# A nanobody against a streptococcal sodium/phosphate cotransporter

The target was a *Streptococcus* sodium/phosphate cotransporter, possibly a single domain of it: MTKYLIDLSSEQLNQHESEILSSILDSSRDLERIGDHSISLVHLMEHNISKDITFSPVAVQEIDQLYHETHRMILDSLKVVIDNDLPLANELVDRHKDIAHLERRIRKNYIKRMNNGECTPLAGVNFIDLITPCTRITDHALNLVEKYLKIKFNHTFNTFEPFCF

The starting binder was a nanobody of 121 residues: EVQLVESGGGTVQPGGSLRLSCEVSGTIFSDHLLGWDRQAPGKQRELVATIANDGITKYADSVKGRFAISRDKDKNTVYLEMNNLKPEDTAVYYCDVGRMLRGGLLLIFSWGQGTQVTVSS

Predicted starting complex, target first:
Amino acid sequence: MTKYLIDLSSEQLNQHESEILSSILDSSRDLERIGDHSISLVHLMEHNISKDITFSPVAVQEIDQLYHETHRMILDSLKVVIDNDLPLANELVDRHKDIAHLERRIRKNYIKRMNNGECTPLAGVNFIDLITPCTRITDHALNLVEKYLKIKFNHTFNTFEPFCF
Amino acid sequence: EVQLVESGGGTVQPGGSLRLSCEVSGTIFSDHLLGWDRQAPGKQRELVATIANDGITKYADSVKGRFAISRDKDKNTVYLEMNNLKPEDTAVYYCDVGRMLRGGLLLIFSWGQGTQVTVSS
């Protein structure tokens, strides 16, 4: 991401493009945290493979669903920033809540499986480690959107909170 | 998808009154704010009034005491009562819907096509 922004900045940009680039650079901390958590998930998956840790078909479906939604959230958060898509930004508020609810439901289902003796403690700990970062990633994705919009539309009025159209 | 349709615009003399209506269709969540904004020729679009789900209202300083926003939840309709109108109130008025983000930004994410209000002698 940072390399792409640097490459884009080497071109001549109009005023609007320069303002967008500046807003993206100011939001870069959330992008770094998304990257860090994503790298951590890859390392966790590599570790599970190296230890021959396997999950039930239900657990695999749960992980796949959560990762798909997390991936969509990341991509759409970037689309909001690039395209100024405010209706999509509003949709991401609701999607963030839905992903958190999904993660909570997946965690509850895991606890039931563990209590029924349907998984080993080691497999259970690794399952939780794979799902826990997803809500952190979606938190950062929504924060990225909000920070970008605040910087780009930093309209402070005496009566109203900061707002954007 | 939320859709908003404004009506009630027109031409009035200074000091006159006008009532705008906004029919809201689609799903409105409890954390949504409804409101009105306006754009005069050659000027930036400005927020005029908002109403939260709990009934709390806010107004721009330029209209405070003259304008009143209200909502009829049964009819899914938002109103703007405009009194003591001035020539500077001449604008296209838009009904809008927004939502407060966790960091304190009011995101206005949809609005209607607008209704013209003209205040002239």
């Amino acid at each position: 991401m940072t390399k792409y922004l640097i490459d884009l900045s080497s071109e001549q940009l109009n005023q609007h493009e320069s303002e967008i680039l500046s807003s993206i650079l100011d939001s870069s901390r959330d992008l770094e945290r998304i990257g860090d958590h994503s790298i951590s998930l890859v390392h966790l998956m590599e570790h599970n493979i190296s230890k021959d840790i396997t999950f039930s078909p239900v657990a695999v479906q749960e992980i796949d669903q959560l990762y798909h939604e997390t991936h969509r959230m990341i991509l759409d958060s970037l689309k909001v920033v690039i395209d100024n898509d405010l209706p999509l930004a509003n949709e991401l508020v609701d999607r963030h809540k839905d992903i958190a609810h999904l993660e909570r439901r997946i965690r509850k289902n895991y606890i039931k499986r563990m209590n029924n003796g349907e998984c080993t403690p080691l497999a259970g700990v690794n399952f939780i480690d794979l799902i826990t970062p997803c809500t952190r990633i979606t938190d950062h994705a929504l924060n990225l959107v909000e920070k970008y919009l605040k910087i780009k539309f930093n309209h402070t009025f005496n009566t109203f909170e900061p707002f954007c159209f | 998808e939320v859709q908003l349709v404004e009506s009630g615009g027109g031409t009035v003399q200074p000091g006159g009154s006008l009532r705008l209506s906004c029919e809201v269709s689609g799903t409105i969540f409890s954390d949504h704010l409804l409101g009105w904004d306006r754009q005069a020729p050659g000027k930036q679009r400005e927020l005029v009034a908002t109403i939260a789900n709990d009934g709390i209202t806010k107004y721009a300083d330029s209209v405070k005491g003259r304008f009143a926003i209200s909502r009829d939840k049964d009819k899914n309709t938002v109103y703007l009562e405009m009194n003591n109108l001035k020539p500077e109130d001449t604008a296209v008025y838009y009904c809008d819907v927004g939502r407060m983000l966790r960091g304190g930004l009011l995101l206005i994410f949809s609005w209607g096509q607008g209704t013209q209000v003209t205040v002239s002698s």

The site comprised two helical stretches of the target, Leu86 to Lys97 and Asp139 to Lys150, together with loop residues Phe153 and Phe160 to Phe165. The nanobody's CDR3 lay against the helices and paired its backbone with the loop, while framework residues covered the loop's phenylalanines. All structures and binding changes described here were computed, not measured in the laboratory. Numbering is sequential along each chain rather than by an antibody scheme, and every substitution is in the binder.

## CDR1, CDR3 and the helical surface

The first variant was D31Y + G103V + F109S. Asp31 had formed a salt bridge with the target's Lys97, the Gly103 backbone had hydrogen-bonded to its Glu146 and Lys150, and Phe109 had rested on its Leu86 and Asn90. Predicted binding was about unchanged, and the starting design was retained. Val103 packed against Glu146 and Lys150, while Tyr31 and Ser109 made only glancing contact. Either the lost interactions mattered little or gains offset them.

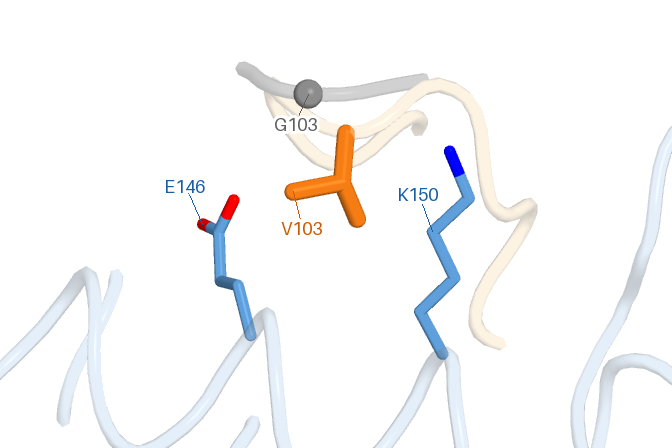
G103V beside the target's Glu146 and Lys150, with the old residue in gray, the new in orange and target residues in blue. Throughout, dashed lines are the polar contacts of just the one model drawn; only those that persist from model to model count as bonds in the text.

In F29I + K58G + L107V, Phe29 had grazed the target's Asp94, Lys58 had lain on its Phe160, and Leu107 had packed against its Leu86, Ala89 and Asn90. The variant was predicted to bind far more loosely and was discarded. No reliable pose emerged, so shortened hydrophobic contacts are only a possible cause.

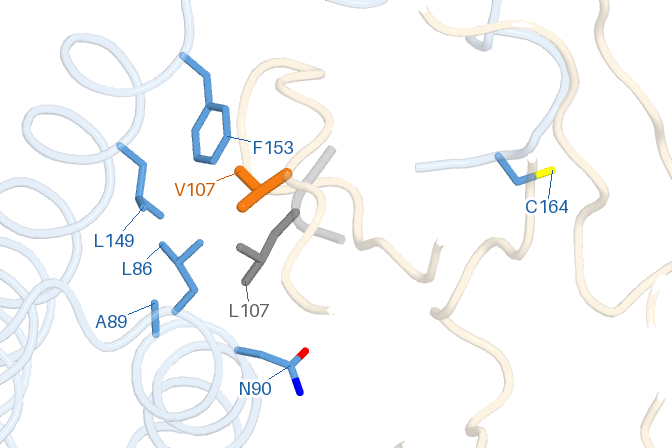
L107V with the target's Leu86, Ala89, Asn90 and Leu149.

T50G + L107V paired the same shortening of Leu107 with removal of a threonine that brushed the target's Phe160. The computed verdict was weaker binding, and the starting design stood. Again the pose was uncertain. The shared substitution suggested that valine could not reach as far as leucine, although it was never tested alone.

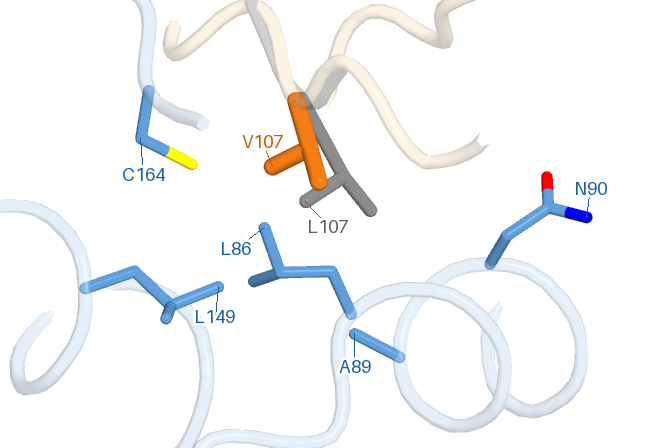
L107V with the target's Leu86, Ala89, Asn90 and Cys164.

F29K + M100I replaced the phenylalanine near the target's Asp94 and a methionine that lay against its Glu161. The complex was predicted to be more stable, and this variant became the best design so far. Lys29 formed a salt bridge with Asp94, whereas Ile100 had no lasting contact. The binder's Arg102 also exchanged its salt bridge from Asp139 to Glu146. Placing a positive charge beside a carboxylate was the likeliest benefit, though the substitutions were not separated.

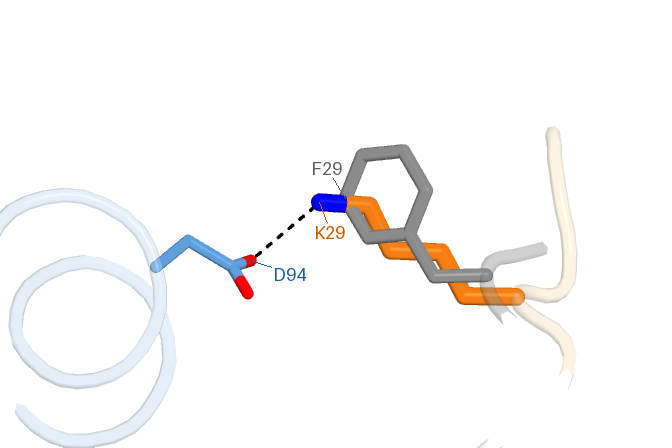
F29K beside the target's Asp94.

## Arg99 and the hydrophobic stretch of CDR3

T50I + R99Y altered the lightly engaged Thr50 and an arginine that hydrogen-bonded to the target's Asn90, packed on its Val93 and paired with its Asp94, albeit near the like-charged Lys97. The prediction was worse, and the variant was dropped. In a shifted pose, Ile50 met Phe163, and Tyr99 touched Leu86 and bonded to Asn90. Tyrosine could not replace the ion pair, and the salt bridges of the binder's Lys29 and Asp31 also vanished, which probably outweighed the new packing.

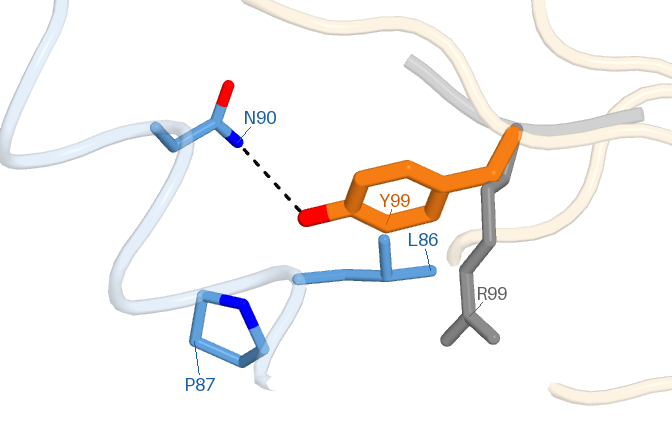
R99Y with the target's Leu86, Pro87 and Asn90, the old binder laid onto the new pose.

K29Q + R99H + F109I changed both residues that paired with the target's Asp94, along with the phenylalanine on its Asn90. Against the best design so far, this was predicted to leave a far poorer binder, and it was not kept. There was no dependable pose, but leaving Asp94 without either positive partner was a plausible cause.

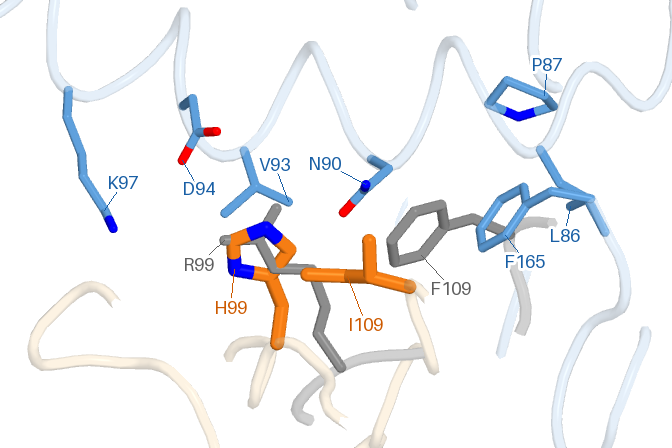
R99H and F109I with the target's Leu86, Asn90, Val93, Asp94 and Lys97.

In Y59Q + L105K, Tyr59 had packed on the target's Phe163 and Leu105 on its Leu149. Modelled binding was looser, and the variant was set aside. The pose moved, leaving Gln59 just touching Phe160 and Lys105 just touching Glu161. A charged side chain was presumably a poor replacement on a hydrophobic patch.

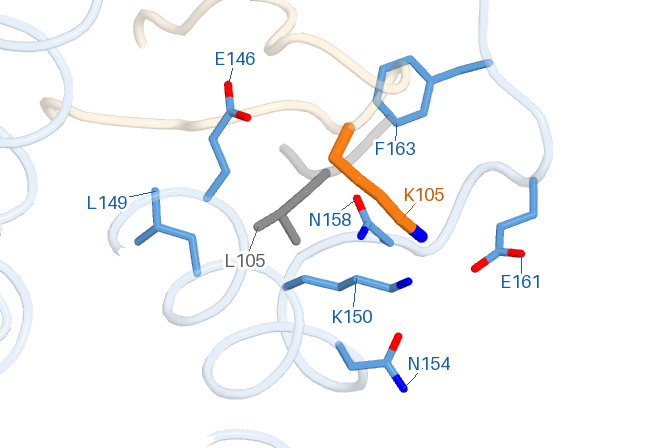
L105K with the target's Glu146, Leu149, Lys150, Glu161 and Phe163.

R99T + I100V + L107N shortened Arg99, trimmed the unengaged Ile100 and replaced the leucine seated among the target's Leu86, Ala89, Asn90 and Leu149. The computed verdict was sharply weakened binding, so nothing was carried forward. No credible pose was obtained. Loss of the arginine's reach and a polar amide in a largely nonpolar recess could each have contributed.

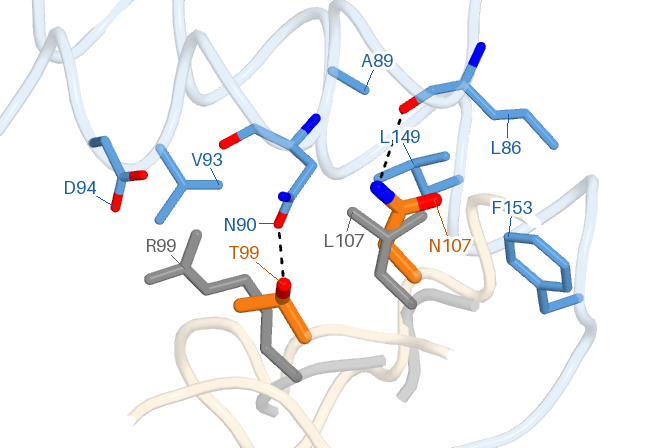
L107N and R99T with the target's Leu86, Ala89, Asn90, Val93, Asp94 and Leu149.

Y59S + F109L removed the aromatic rings lying on the target's Phe163 and Asn90, respectively. The complex was expected to be far less stable, and the variant was rejected. Its pose was uncertain, and the old contacts did not readily explain so large a loss, since serine at 109 had been tolerated earlier.

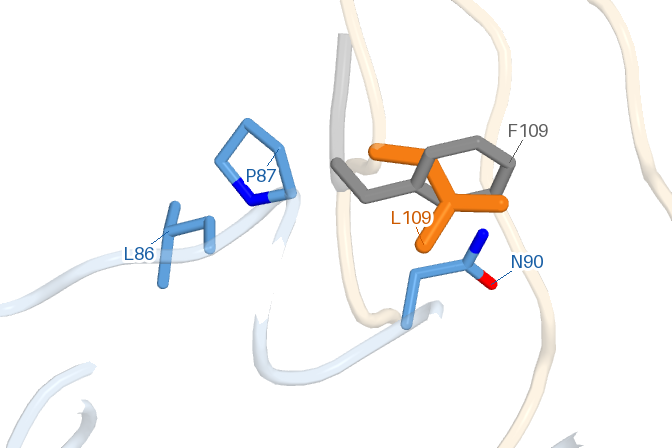
F109L with the target's Leu86, Pro87 and Asn90, the variant laid onto the earlier design's pose.

L105R + F109V again changed the residues on the target's Leu149 and Asn90. The prediction was worse, leaving the best design so far in place. Val109 still touched Asn90, and Arg105 formed a salt bridge with Glu146. However, the pose shifted and the binder's Arg102 lost contacts with Leu142, Asn143 and Glu146. The new ion pair apparently did not repay these losses and that of the leucine's packing.

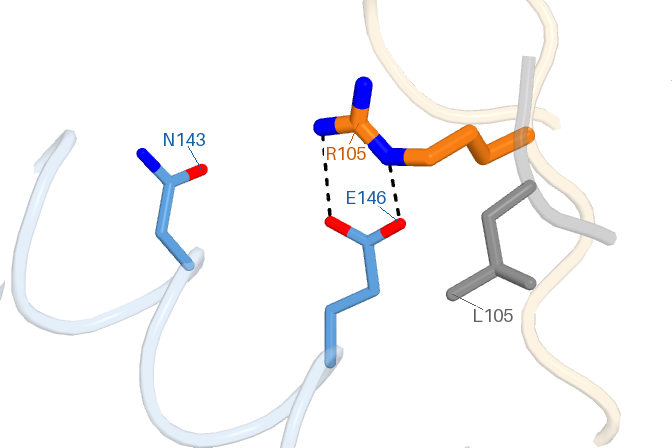
L105R with the target's Asn143 and Glu146, the old binder laid onto the new pose.

## The charged rim and the tip of CDR3

D31K + Y59M reversed the charge facing the target's Lys97 and replaced the tyrosine on its Phe163. Predicted binding was essentially unchanged, and the variant was not adopted. In a shifted pose, Lys31 paired with Asp94, while Met59 had no persistent contact. With opposite charges adjacent on the target, one salt bridge seemed able to stand in for another.

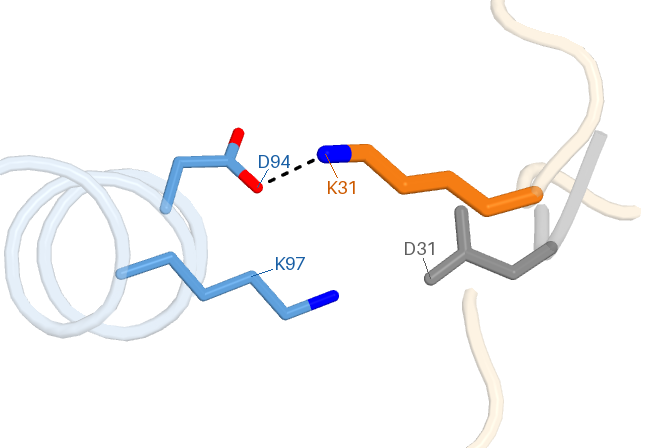
D31K with the target's Asp94 and Lys97.

D31N + R102E + L107N affected the salt bridge to the target's Lys97, an arginine engaging its Leu142, Asn143 and Glu146, and the leucine between its Leu86 and Leu149. Modelled binding was far looser, and the variant was discarded. Although no pose could be trusted, repulsion between Glu102 and the target's Glu146, or the polar residue at 107, seemed likelier causes than the change at the tolerant position 31.

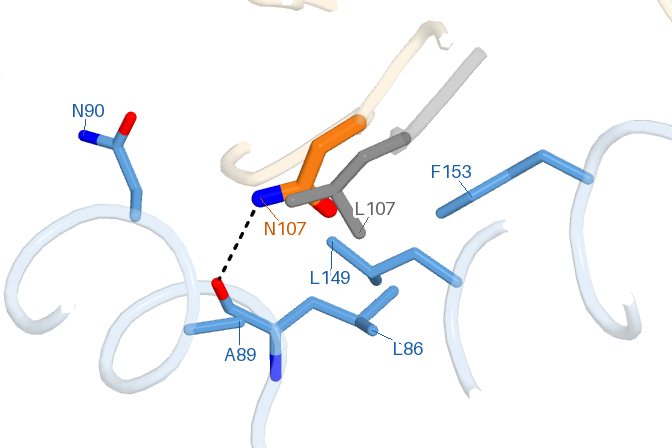
L107N with the target's Leu86, Ala89, Asn90 and Leu149.

In H32Y + L101F, His32 had only skimmed the target's Asn90, and Leu101 its Val93, Glu146 and Leu149. The computed verdict was improved binding, making this the best design so far. The pose shifted, Tyr32 hydrogen-bonded to Asn90, and Phe101 packed against Val93, Leu142, Val145, Glu146 and Leu149. Both larger side chains appeared to close gaps, but their contributions could not be separated.

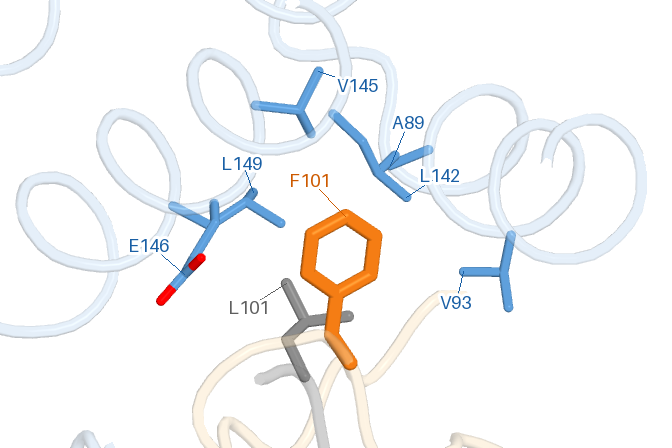
L101F with the target's Val93, Leu142, Val145, Glu146 and Leu149.

G103Q + L106Y enlarged residues that were then in marginal contact with the target's Glu146 and Cys164, respectively. The complex was predicted to be about as stable as before, and neither substitution was kept. Gln103 merely brushed Glu146 and Tyr106 brushed Phe163, so the added bulk seemingly found little to engage.

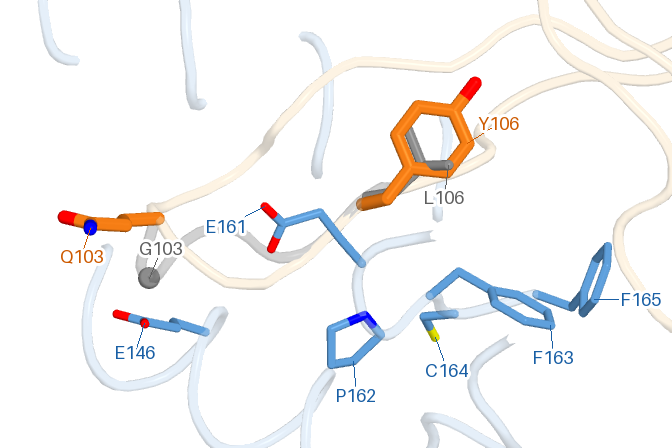
L106Y and G103Q with the target's Glu146 and Glu161 to Phe165.

I56S + F101L + G103N changed an isoleucine without lasting target contact, the phenylalanine packed between the target's helices, and the glycine near its Glu146. The prediction was better, and the variant became the best design so far. Ser56 remained unengaged, Leu101 packed only on Glu146, and Asn103 hydrogen-bonded to the Glu146 backbone. The binder's Arg102 also gained a backbone hydrogen bond to Glu146. These polar contacts may have explained the gain, and the ring at 101 was evidently dispensable in this setting.

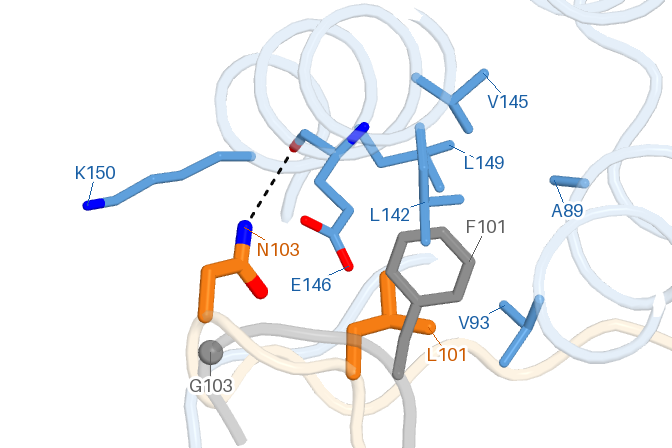
F101L and G103N with the target's Val93, Leu142, Glu146, Leu149 and Lys150.

## The pairing with the C-terminal loop

In G98T + L105V + I108P, Gly98 had no regular target contact, while Leu105 had nestled among the target's Leu149, Phe153, Pro162, Phe163 and Cys164. Ile108 had paired its backbone with Cys164 and packed on Phe165. The variant was predicted to be a poorer binder and was dropped. The pose moved, Thr98 stayed unengaged, Val105 reached only Leu149 and Lys150, and Pro108 lay on Phe153. Proline lacks an amide hydrogen and valine is shorter than leucine, so both probably loosened the hold on the loop.

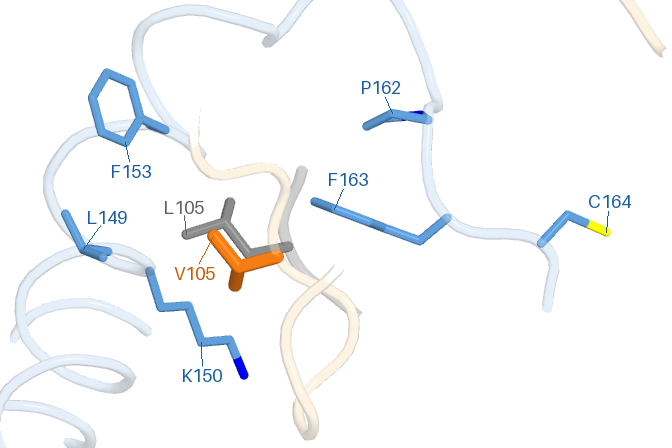
L105V with the target's Leu149, Lys150, Phe153, Pro162, Phe163 and Cys164.

## The resulting complex

The best design overall carried F29K + H32Y + I56S + M100I + G103N: EVQLVESGGGTVQPGGSLRLSCEVSGTIKSDYLLGWDRQAPGKQRELVATIANDGSTKYADSVKGRFAISRDKDKNTVYLEMNNLKPEDTAVYYCDVGRILRNGLLLIFSWGQGTQVTVSS

It was predicted to bind far better than the starting nanobody, although its modelled interface was only moderately certain.

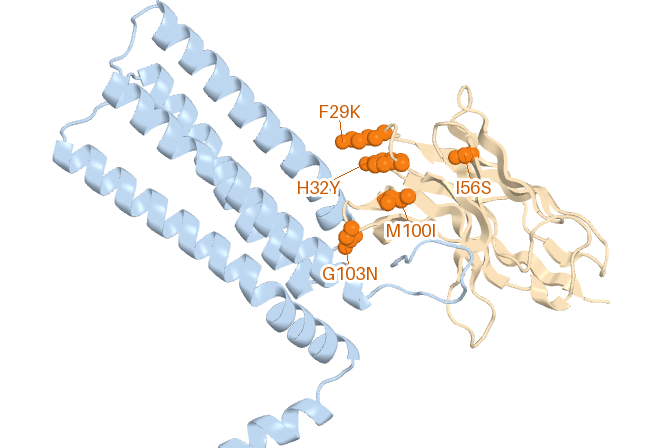
The whole final complex, with the target in pale blue, the binder in pale orange and side chains differing from the start as orange spheres.

## What the target asks of a binder

Because substitutions were always combined, preferences at single positions remained inferences. The predictions favored leucine at binder positions 105 and 107, against the hydrophobic surfaces around the target's Leu149 and Leu86. They also favored intact backbone pairing of binder residues 106 and 108 with the target's Pro162 and Cys164, with the framework covering its Phe160, Phe163 and Phe165.

Around this core, the favored binder presented Lys29 and Arg99 to the target's Asp94, and Arg102 to its Asp139 and Glu146. Tyr32 and Asn103 supplied hydrogen bonds to the target's Asn90 and Glu146 backbone. Binder positions 31, 101 and 103 tolerated some variety, whereas 59 and 109 gave mixed results. The predictions argued against shorter, polar or charged replacements for the two core leucines, loss of Arg99, an acidic residue at 102 and proline at 108.